# Reshaping a minibinder for a WIYLD domain-containing protein

The target was a WIYLD domain-containing protein from Glycine subgen. Soja, or possibly one domain of it.

Target sequence: MHGITHMDAALDAMRPLGFRTQLILRTVNELLDELLQVYGGNQGWCFIEEAYYKLLMEALLSKQQGSAEYKVGMELTK

Starting binder sequence: NNMNKKEKKEYKELTEELQSLAKKVKKIKKRVDKEEDVEKSLKELVKIDNKAIILLKETAAYGFTDLVNKTKDLIQFILKLRKKLKAIRKRRAQ

Predicted starting complex, target first:
């Protein structure tokens, strides 16, 4: 039970939500690069993991905008 | 048809919460379209987004795939509205 990384944990958290592994990996790496540029150092994973991966989840959903057509009143009344 | 009594109760409760959040977002969309109450709408959307993210995890934990997909759609729409409101805010700050 050794060698569990931050990336392993992120994959375990996001895959059950229906995100593909390759998309998760790319998105995490992009966020880490952006957070390094903004804050420096190694705080990136703290921001990614905060609030149950809220930042990562939002980034993933933003990338999938073309996969869903959302009509608030119509779809939620069913 | 294979859900037990506990799962059927939970499915109903999560569906009702999703519908409640969706109604709030629909009301906010009308304000966004009119470019009214930008800061109020942003604050409300942050709270709704946080609840929707929790709902997404809860529905996924139970395996309620239809609710997972609907909640993902709701969050995507919330993010679009927040982006529009931030653009309005930036334009007004110039």
């Amino acid at each position: 039970m050794h060698g569990i990384t931050h990336m392993d944990a992120a994959l375990d958290a996001m895959r059950p939500l229906g995100f593909r592994t390759q998309l998760i990996l790319r998105t995490v790496n992009e966020l880490l690069d952006e957070l390094l540029q903004v804050y420096g150092g190694n705080q990136g994973w703290c921001f990614i993991e905060e609030a149950y991966y809220k930042l990562l989840m939002e980034a993933l959903l933003s990338k999938q905008q073309g996969s869903a057509e959302y009509k608030v009143g119509m779809e939620l009344t069913k | 048809n294979n859900m037990n009594k506990k799962e059927k109760k939970e499915y109903k409760e999560l569906t009702e919460e999703l519908q409640s959040l969706a109604k709030k977002v629909k009301k906010i969309k009308k304000r966004v379209d009119k470019e009214e109450d930008v800061e109020k709408s942003l604050k409300e959307l942050v709270k709704i987004d946080n609840k929707a993210i929790i709902l997404l995890k809860e529905t996924a934990a139970y395996g309620f795939t239809d609710l997972v997909n609907k909640t993902k759609d709701l969050i995507q729409f919330i993010l679009k509205l927040r982006k529009k409101l931030k653009a309005i805010r930036k334009r007004r700050a110039q």

All structures and effects on binding were computed with a model, not measured.

## The binder's helices along target Leu17, Leu61 and Tyr70

The first step applied Gln19Met + Leu56Glu + Gln76Gly to the binder. Gln19 on helix 1 had grazed target Leu76, Leu56 on helix 2 had rested against target Leu17, and Gln76 on helix 3 had lain on target Leu61, hydrogen-bonding to its backbone. This variant was predicted to be a far weaker binder than the start and was dropped. It could not be placed reliably on the target. A charge beside a leucine or a helix-loosening glycine could each have been responsible.

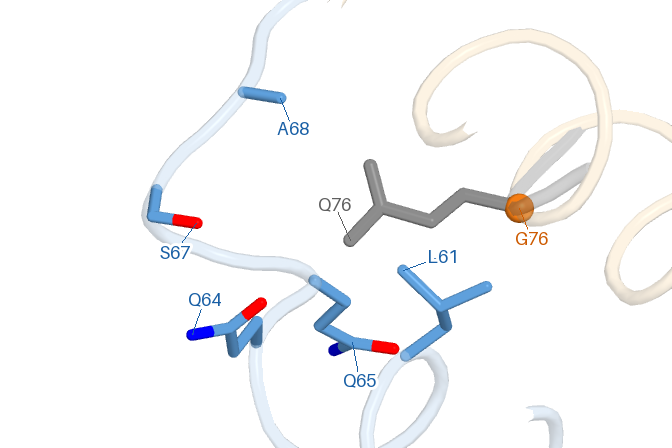
Gln76Gly laid onto the starting pose near target Leu61 and Gln64, with the old side chain gray, the new residue orange and target residues blue. Throughout, dashed lines are the polar contacts of just the one model drawn; the text follows the consensus of the predictions, so the two can differ.

Next came Glu16Lys + Asp49Glu + Gln76Leu. Binder Glu16 had no lasting contact, Asp49 formed a salt bridge with target Lys54, and Gln76 held target Leu61. These swaps yielded a binder predicted to be equivalent to the start, which stayed in place. Binder Lys16 found no partner, Glu49 touched target Lys54 without the bridge, and the new leucine only brushed target Leu61 and Ser62. The lost polar bonds may have been worth little, or were offset.

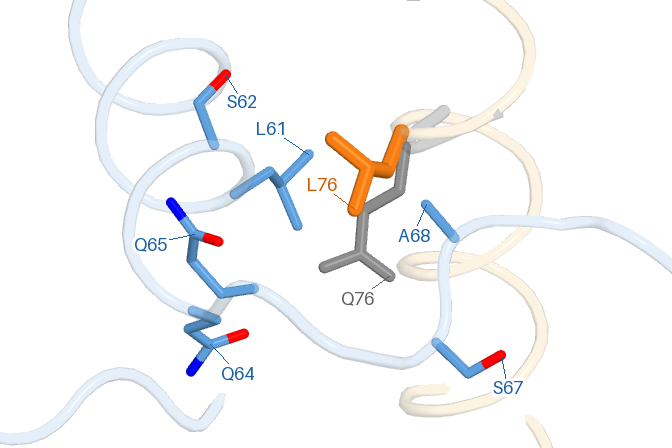
Gln76Leu beside target Leu61 and Ser62.

Asp73Tyr changed a helix 3 residue that leaned on target Tyr70. Predicted binding was preserved, and the swap was not kept. The new ring met target Glu69 and Gly73, while binder Lys57 lost its hold on target Tyr52 and Met57, suggesting an even trade.

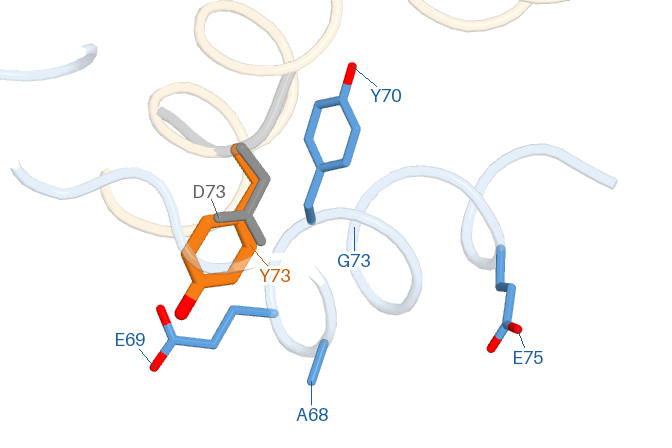
Asp73Tyr among target Glu69, Tyr70 and Gly73.

Ala60Ser + Lys70Asn + Phe77Asp followed. Binder Ala60 had skimmed target Pro16 and Leu17, Lys70 had brushed target Tyr70, Leu76 and Lys78, and Phe77 had rested on target Tyr70. The variant was modelled as a weaker binder than the start and was discarded. No dependable pose emerged, though exchanging an aromatic ring for a carboxylate plausibly removed useful nonpolar surface.

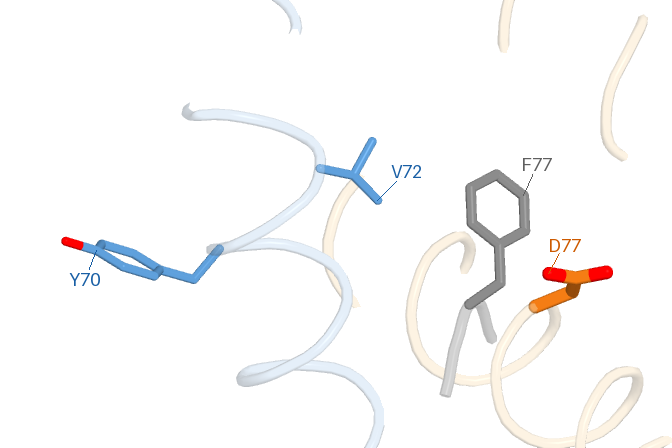
Phe77Asp near target Tyr70 and Val72.

Leu56Ala shortened the helix 2 side chain that pressed against target Leu17. It yielded a far tighter binder in the prediction and became the best design so far. The alanine only grazed target Leu17 and Met57, but binder Ile54, Ala60 and Val68 now settled against target Tyr52, Pro16 and Leu17, respectively. The leucine had probably propped the surfaces apart. A hydrophobic contact can be costly if it keeps its neighbours from making their own.

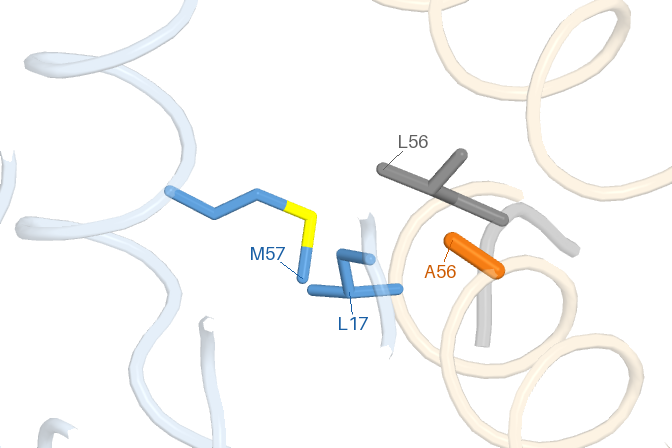
Leu56Ala facing target Leu17 and Met57.

## The patch around target Met14, Tyr52 and Met57

With Ala56 in place, the next step was Lys57Phe + Gln76Tyr. Binder Lys57 had touched target Tyr52, and Gln76 had hydrogen-bonded to the target backbone at Leu61 and Gln64. Predicted binding was improved, and both swaps were carried forward. Phe57 nestled among target Ala13, Met14, Leu17, Tyr52 and Met57, a largely nonpolar patch that should suit a ring. Tyr76 lay along target Leu61, Ser62 and Gln65 and bonded to the target backbone at Gln65 and Gly66. Either swap could have supplied the gain.

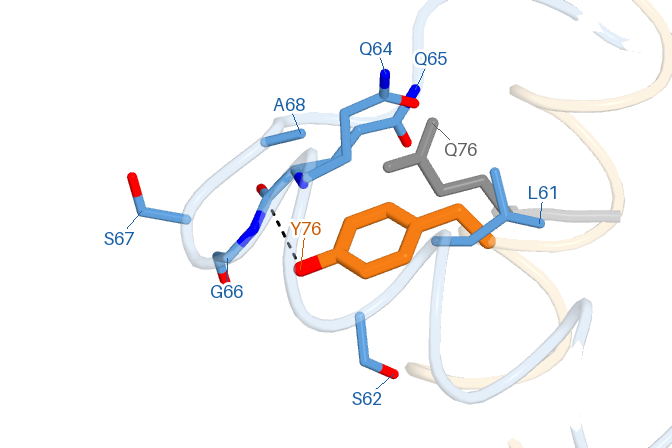
Gln76Tyr alongside target Leu61, Ser62, Gln65 and Gly66.

Phe57Asp then replaced the ring in that patch with a short acid. The variant was predicted to be a far weaker binder than the best design so far, so Phe57 stayed. Its placement was uncertain, but aspartate would likely leave the patch unfilled and give up water without finding a countercharge.

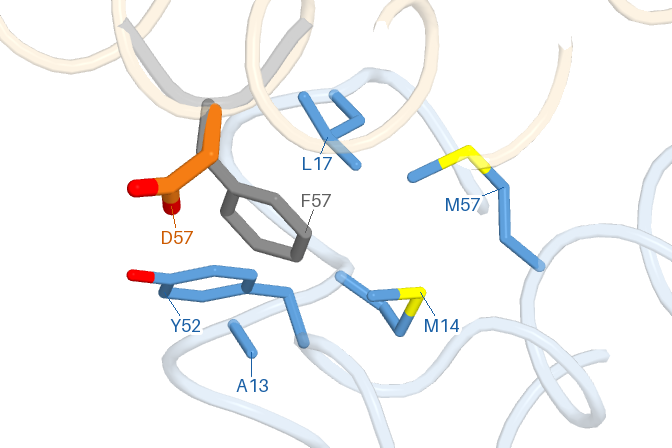
Phe57Asp at target Met14, Leu17, Tyr52 and Met57.

## Around target Lys54 and Leu76

Val46Glu altered a helix 2 residue in glancing contact with target Lys54. It yielded a binder computed to match the best design so far and was not adopted. The glutamate did form a salt bridge with that lysine, but exposed ion pairs often barely repay the cost of displacing water, which may have applied here.

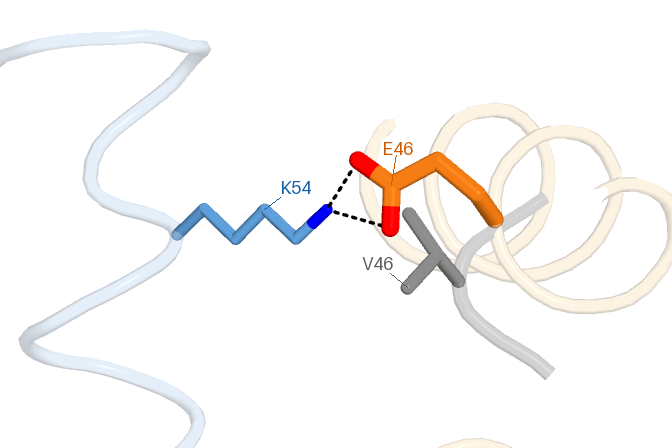
Val46Glu next to target Lys54.

Leu18Val trimmed a helix 1 residue that just reached target Leu76. Modelled binding was preserved, and binder Leu18 was retained. The valine made no lasting contact, so that light touch apparently contributed little.

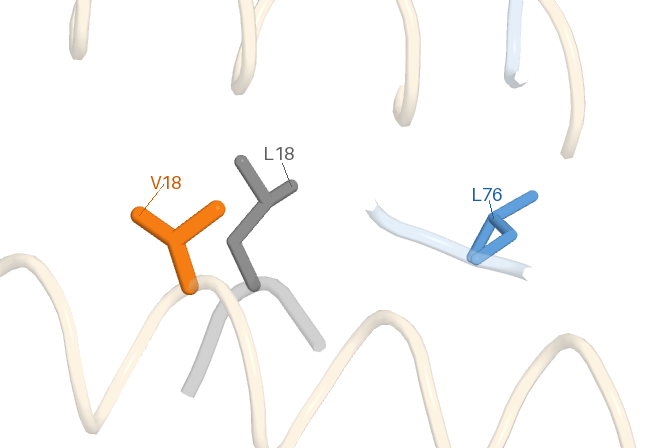
Leu18Val near target Leu76.

Ile53Lys put a charge where helix 2 rested on target Lys54 and Met57. This variant was predicted to be a much weaker binder and was set aside. Lys53 still touched target Met57 and bridged to target Glu58, but it sat close to the positive target Lys54, which lost its bonds to binder Asp49 and Asn50. Repulsion and poorer nonpolar packing probably outweighed the new salt bridge.

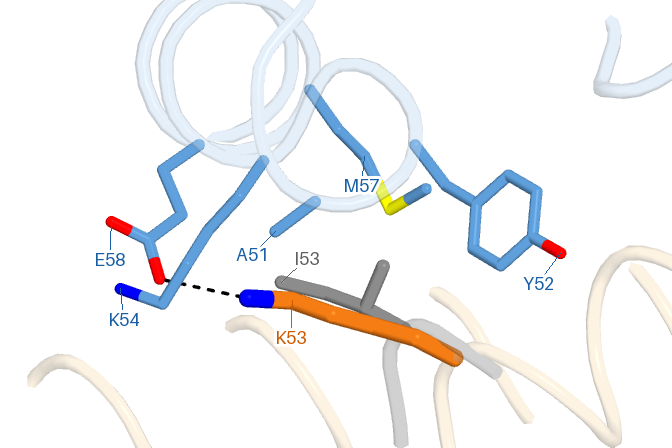
Ile53Lys among target Lys54, Met57 and Glu58.

## From target Phe19 to Tyr70 and Leu76

Ile54Thr + Lys72Leu + Phe77Leu came next. Binder Ile54 had contacted target Tyr52, and Phe77 target Tyr70. Binder Lys72 had stretched across target Phe19 and Leu61 to hydrogen-bond with the backbone of target Leu17. The swaps yielded a looser binder in the model and were dropped. Leu72 kept the nonpolar contacts but could not make the bond, Thr54 hardly reached its partner, and Leu77 lost touch. Any of these losses might have mattered.

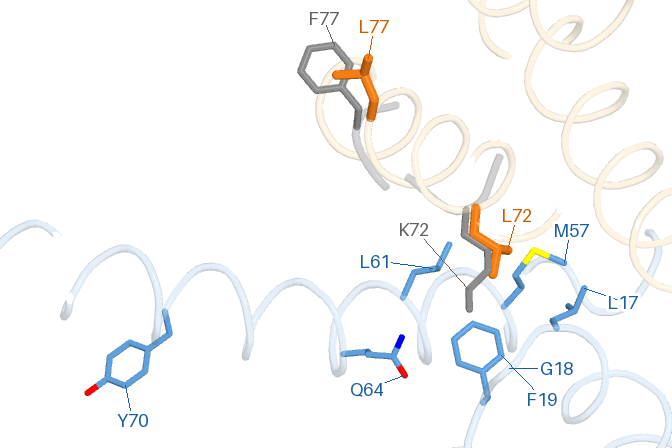
Lys72Leu + Phe77Leu with target Leu17, Phe19, Leu61 and Tyr70.

Phe57Glu + Leu74Val + Leu79Gln changed the binder's ring in the nonpolar patch and two helix 3 leucines: Leu74, which skimmed target Tyr70 and Val72, and Leu79, which lay against target Glu58. Predicted binding was severely impaired, and none was kept. Glu57 touched only target Met57, Val74 stayed peripheral, and Gln79 bonded to the backbone of target Glu58, whose salt bridge to binder Arg82 disappeared. The acid at position 57 was a likely contributor, given the earlier aspartate.

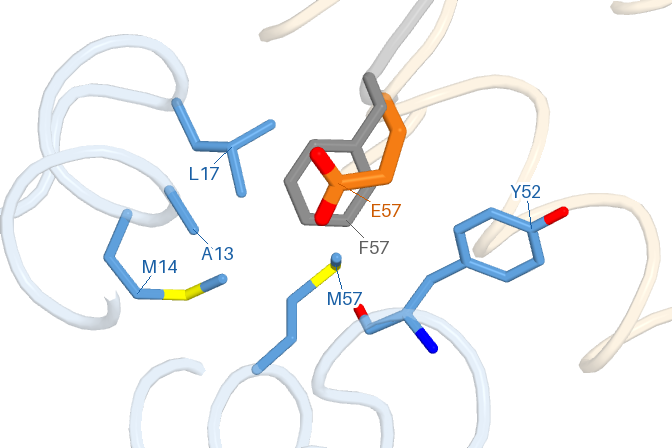
Phe57Glu facing target Met14, Leu17, Tyr52 and Met57.

Gln19Tyr enlarged a helix 1 residue that grazed target Leu76. The variant was no different from the best design so far in predicted binding and was left behind. The tyrosine found no steady partner, suggesting that this position lay outside the working interface. Binder Phe77 also parted from target Tyr70 at no evident cost.

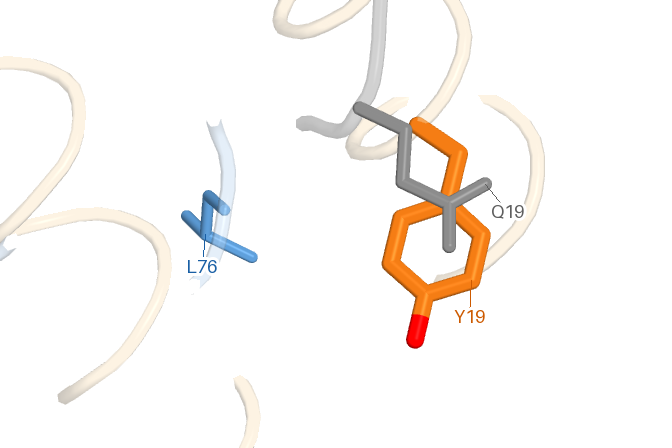
Gln19Tyr near target Leu76.

## Along the target helix bearing Met57, Glu58 and Leu61

Ile75Val + Arg82Tyr altered helix 3, where Ile75 touched target Leu61 and Arg82 paired with target Glu58, close to target Lys54. The pair yielded a binder predicted to be looser and was rejected. Val75 still reached target Leu61, whereas Tyr82 made no stable contact. The missing salt bridge was a plausible cause, although the smaller valine may have shared the blame.

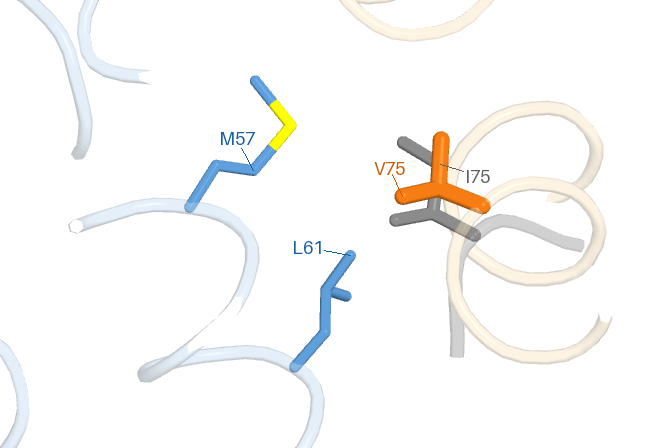
Ile75Val beside target Met57 and Leu61.

The next step was Asp49Glu + Phe57Tyr + Tyr76Arg. Binder Asp49 had bridged to target Lys54, Phe57 had filled the nonpolar patch, and Tyr76 had run from target Leu61 to Gly66. Computed binding was improved, making this the best design so far. Tyr57 kept most of the ring's contacts and added a hydrogen bond to the backbone of target Tyr52. Arg76 lay over target Leu61 and bonded to target Gln64, while Glu49 gave up the bridge and moved against the like-charged target Glu58. Combining packing with a hydrogen bond may have helped at positions 57 and 76, but no swap was tested alone.

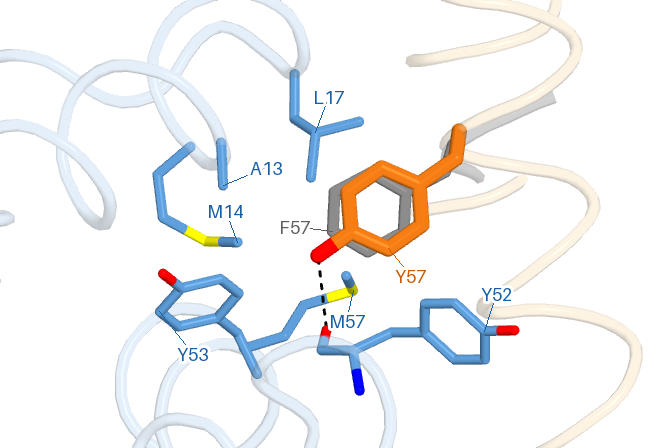
Phe57Tyr among target Met14, Leu17, Tyr52 and Met57.

Ala56Leu + Arg76Pro + Leu79Trp was applied to that design. Binder Ala56 had lightly touched target Leu17, Arg76 had engaged target Leu61 and Gln64, and Leu79 had rested on target Glu58. The variant was modelled as a far weaker binder and was discarded. Leu56 pressed on target Leu17 again, Pro76 touched only target Gln65, and Trp79 covered target Glu58 and Leu61. Binder Asn50 and Ile53 lost target Lys54. Added bulk may have wedged the surfaces apart, and proline, lacking a backbone amide hydrogen, may have strained helix 3.

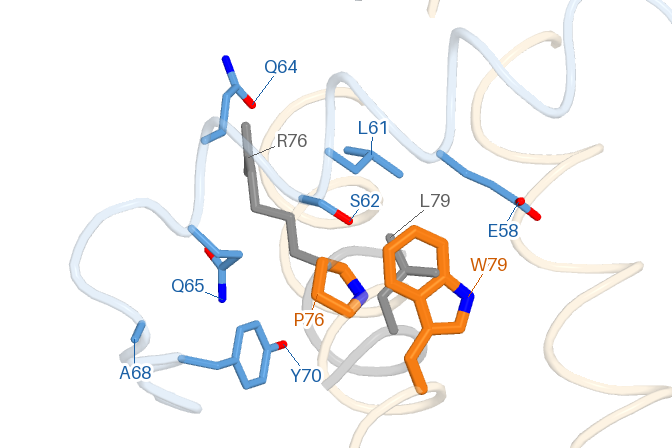
Arg76Pro + Leu79Trp opposite target Glu58, Leu61 and Gln65.

Leu79Lys placed a positive charge where the binder's leucine met target Glu58. It yielded a far looser binder in the prediction and was not kept. The lysine touched that glutamate without forming a salt bridge, and binder Arg76 no longer lay against target Gln64. Partly burying an unpaired charge was the likely penalty.

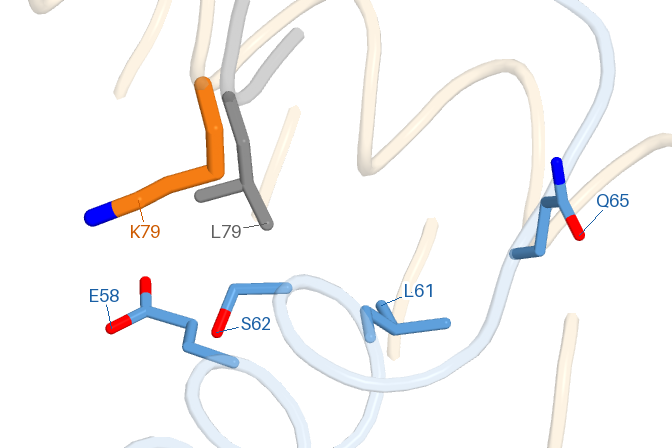
Leu79Lys near target Glu58 and Leu61.

Ile75Leu shifted the branch point of a side chain resting on target Leu61. Predicted binding was preserved, and Ile75 remained. The leucine kept that contact, and binder Leu79 now joined it, suggesting that either aliphatic shape could fit.

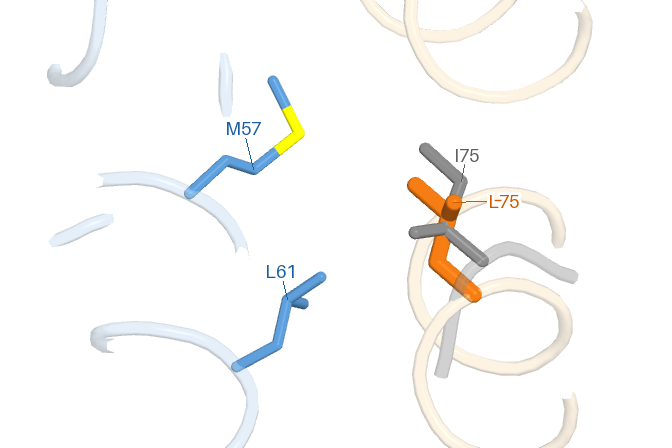
Ile75Leu next to target Met57 and Leu61.

Leu79Gln, this time alone, replaced the leucine against target Glu58 with a neutral amide. The variant was predicted to be a weaker binder than the best design so far and was dropped. The glutamine kept the contact and hydrogen-bonded to that glutamate's backbone, but this apparently did not make up for losing leucine's nonpolar surface.

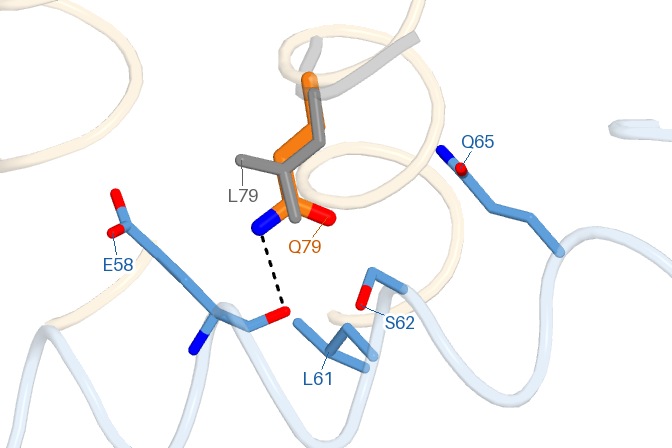
Leu79Gln beside target Glu58 and Leu61.

## The whole interface

The best design overall carried Asp49Glu + Leu56Ala + Lys57Tyr + Gln76Arg. It was predicted to bind far better than the start, with a confidently modelled interface.

Final binder sequence: NNMNKKEKKEYKELTEELQSLAKKVKKIKKRVDKEEDVEKSLKELVKIENKAIILAYETAAYGFTDLVNKTKDLIRFILKLRKKLKAIRKRRAQ

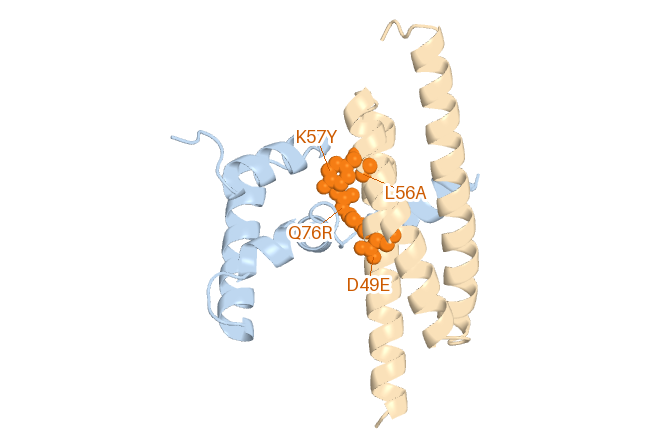
The final complex, with the target pale blue, the binder pale orange and the side chains that differ from the start as orange spheres.

The predictions favored an interface carried by binder helices 2 and 3. On helix 2, they favored a small residue at position 56, where alanine gave the only gain traced to a single swap, and nonpolar Ile53 against target Lys54 and Met57. The better designs also set an aromatic ring at position 57 among target Met14, Leu17, Tyr52 and Met57.

On helix 3, they favored leucine at 79 and either isoleucine or leucine at 75. Evidence from combined swaps also supported a long, hydrogen-bonding side chain at 76, Lys72 reaching the target backbone, and Arg82 paired with target Glu58. Single swaps at binder positions 18, 19, 46 and 73 made little difference.

The predictions disfavored bulk at binder position 56, acids at 57, lysine at 53, lysine or glutamine at 79 and, less certainly, glycine or proline at 76. At the center of this interface they favored close nonpolar packing, even over swaps that offered a new salt bridge or hydrogen bond in its place.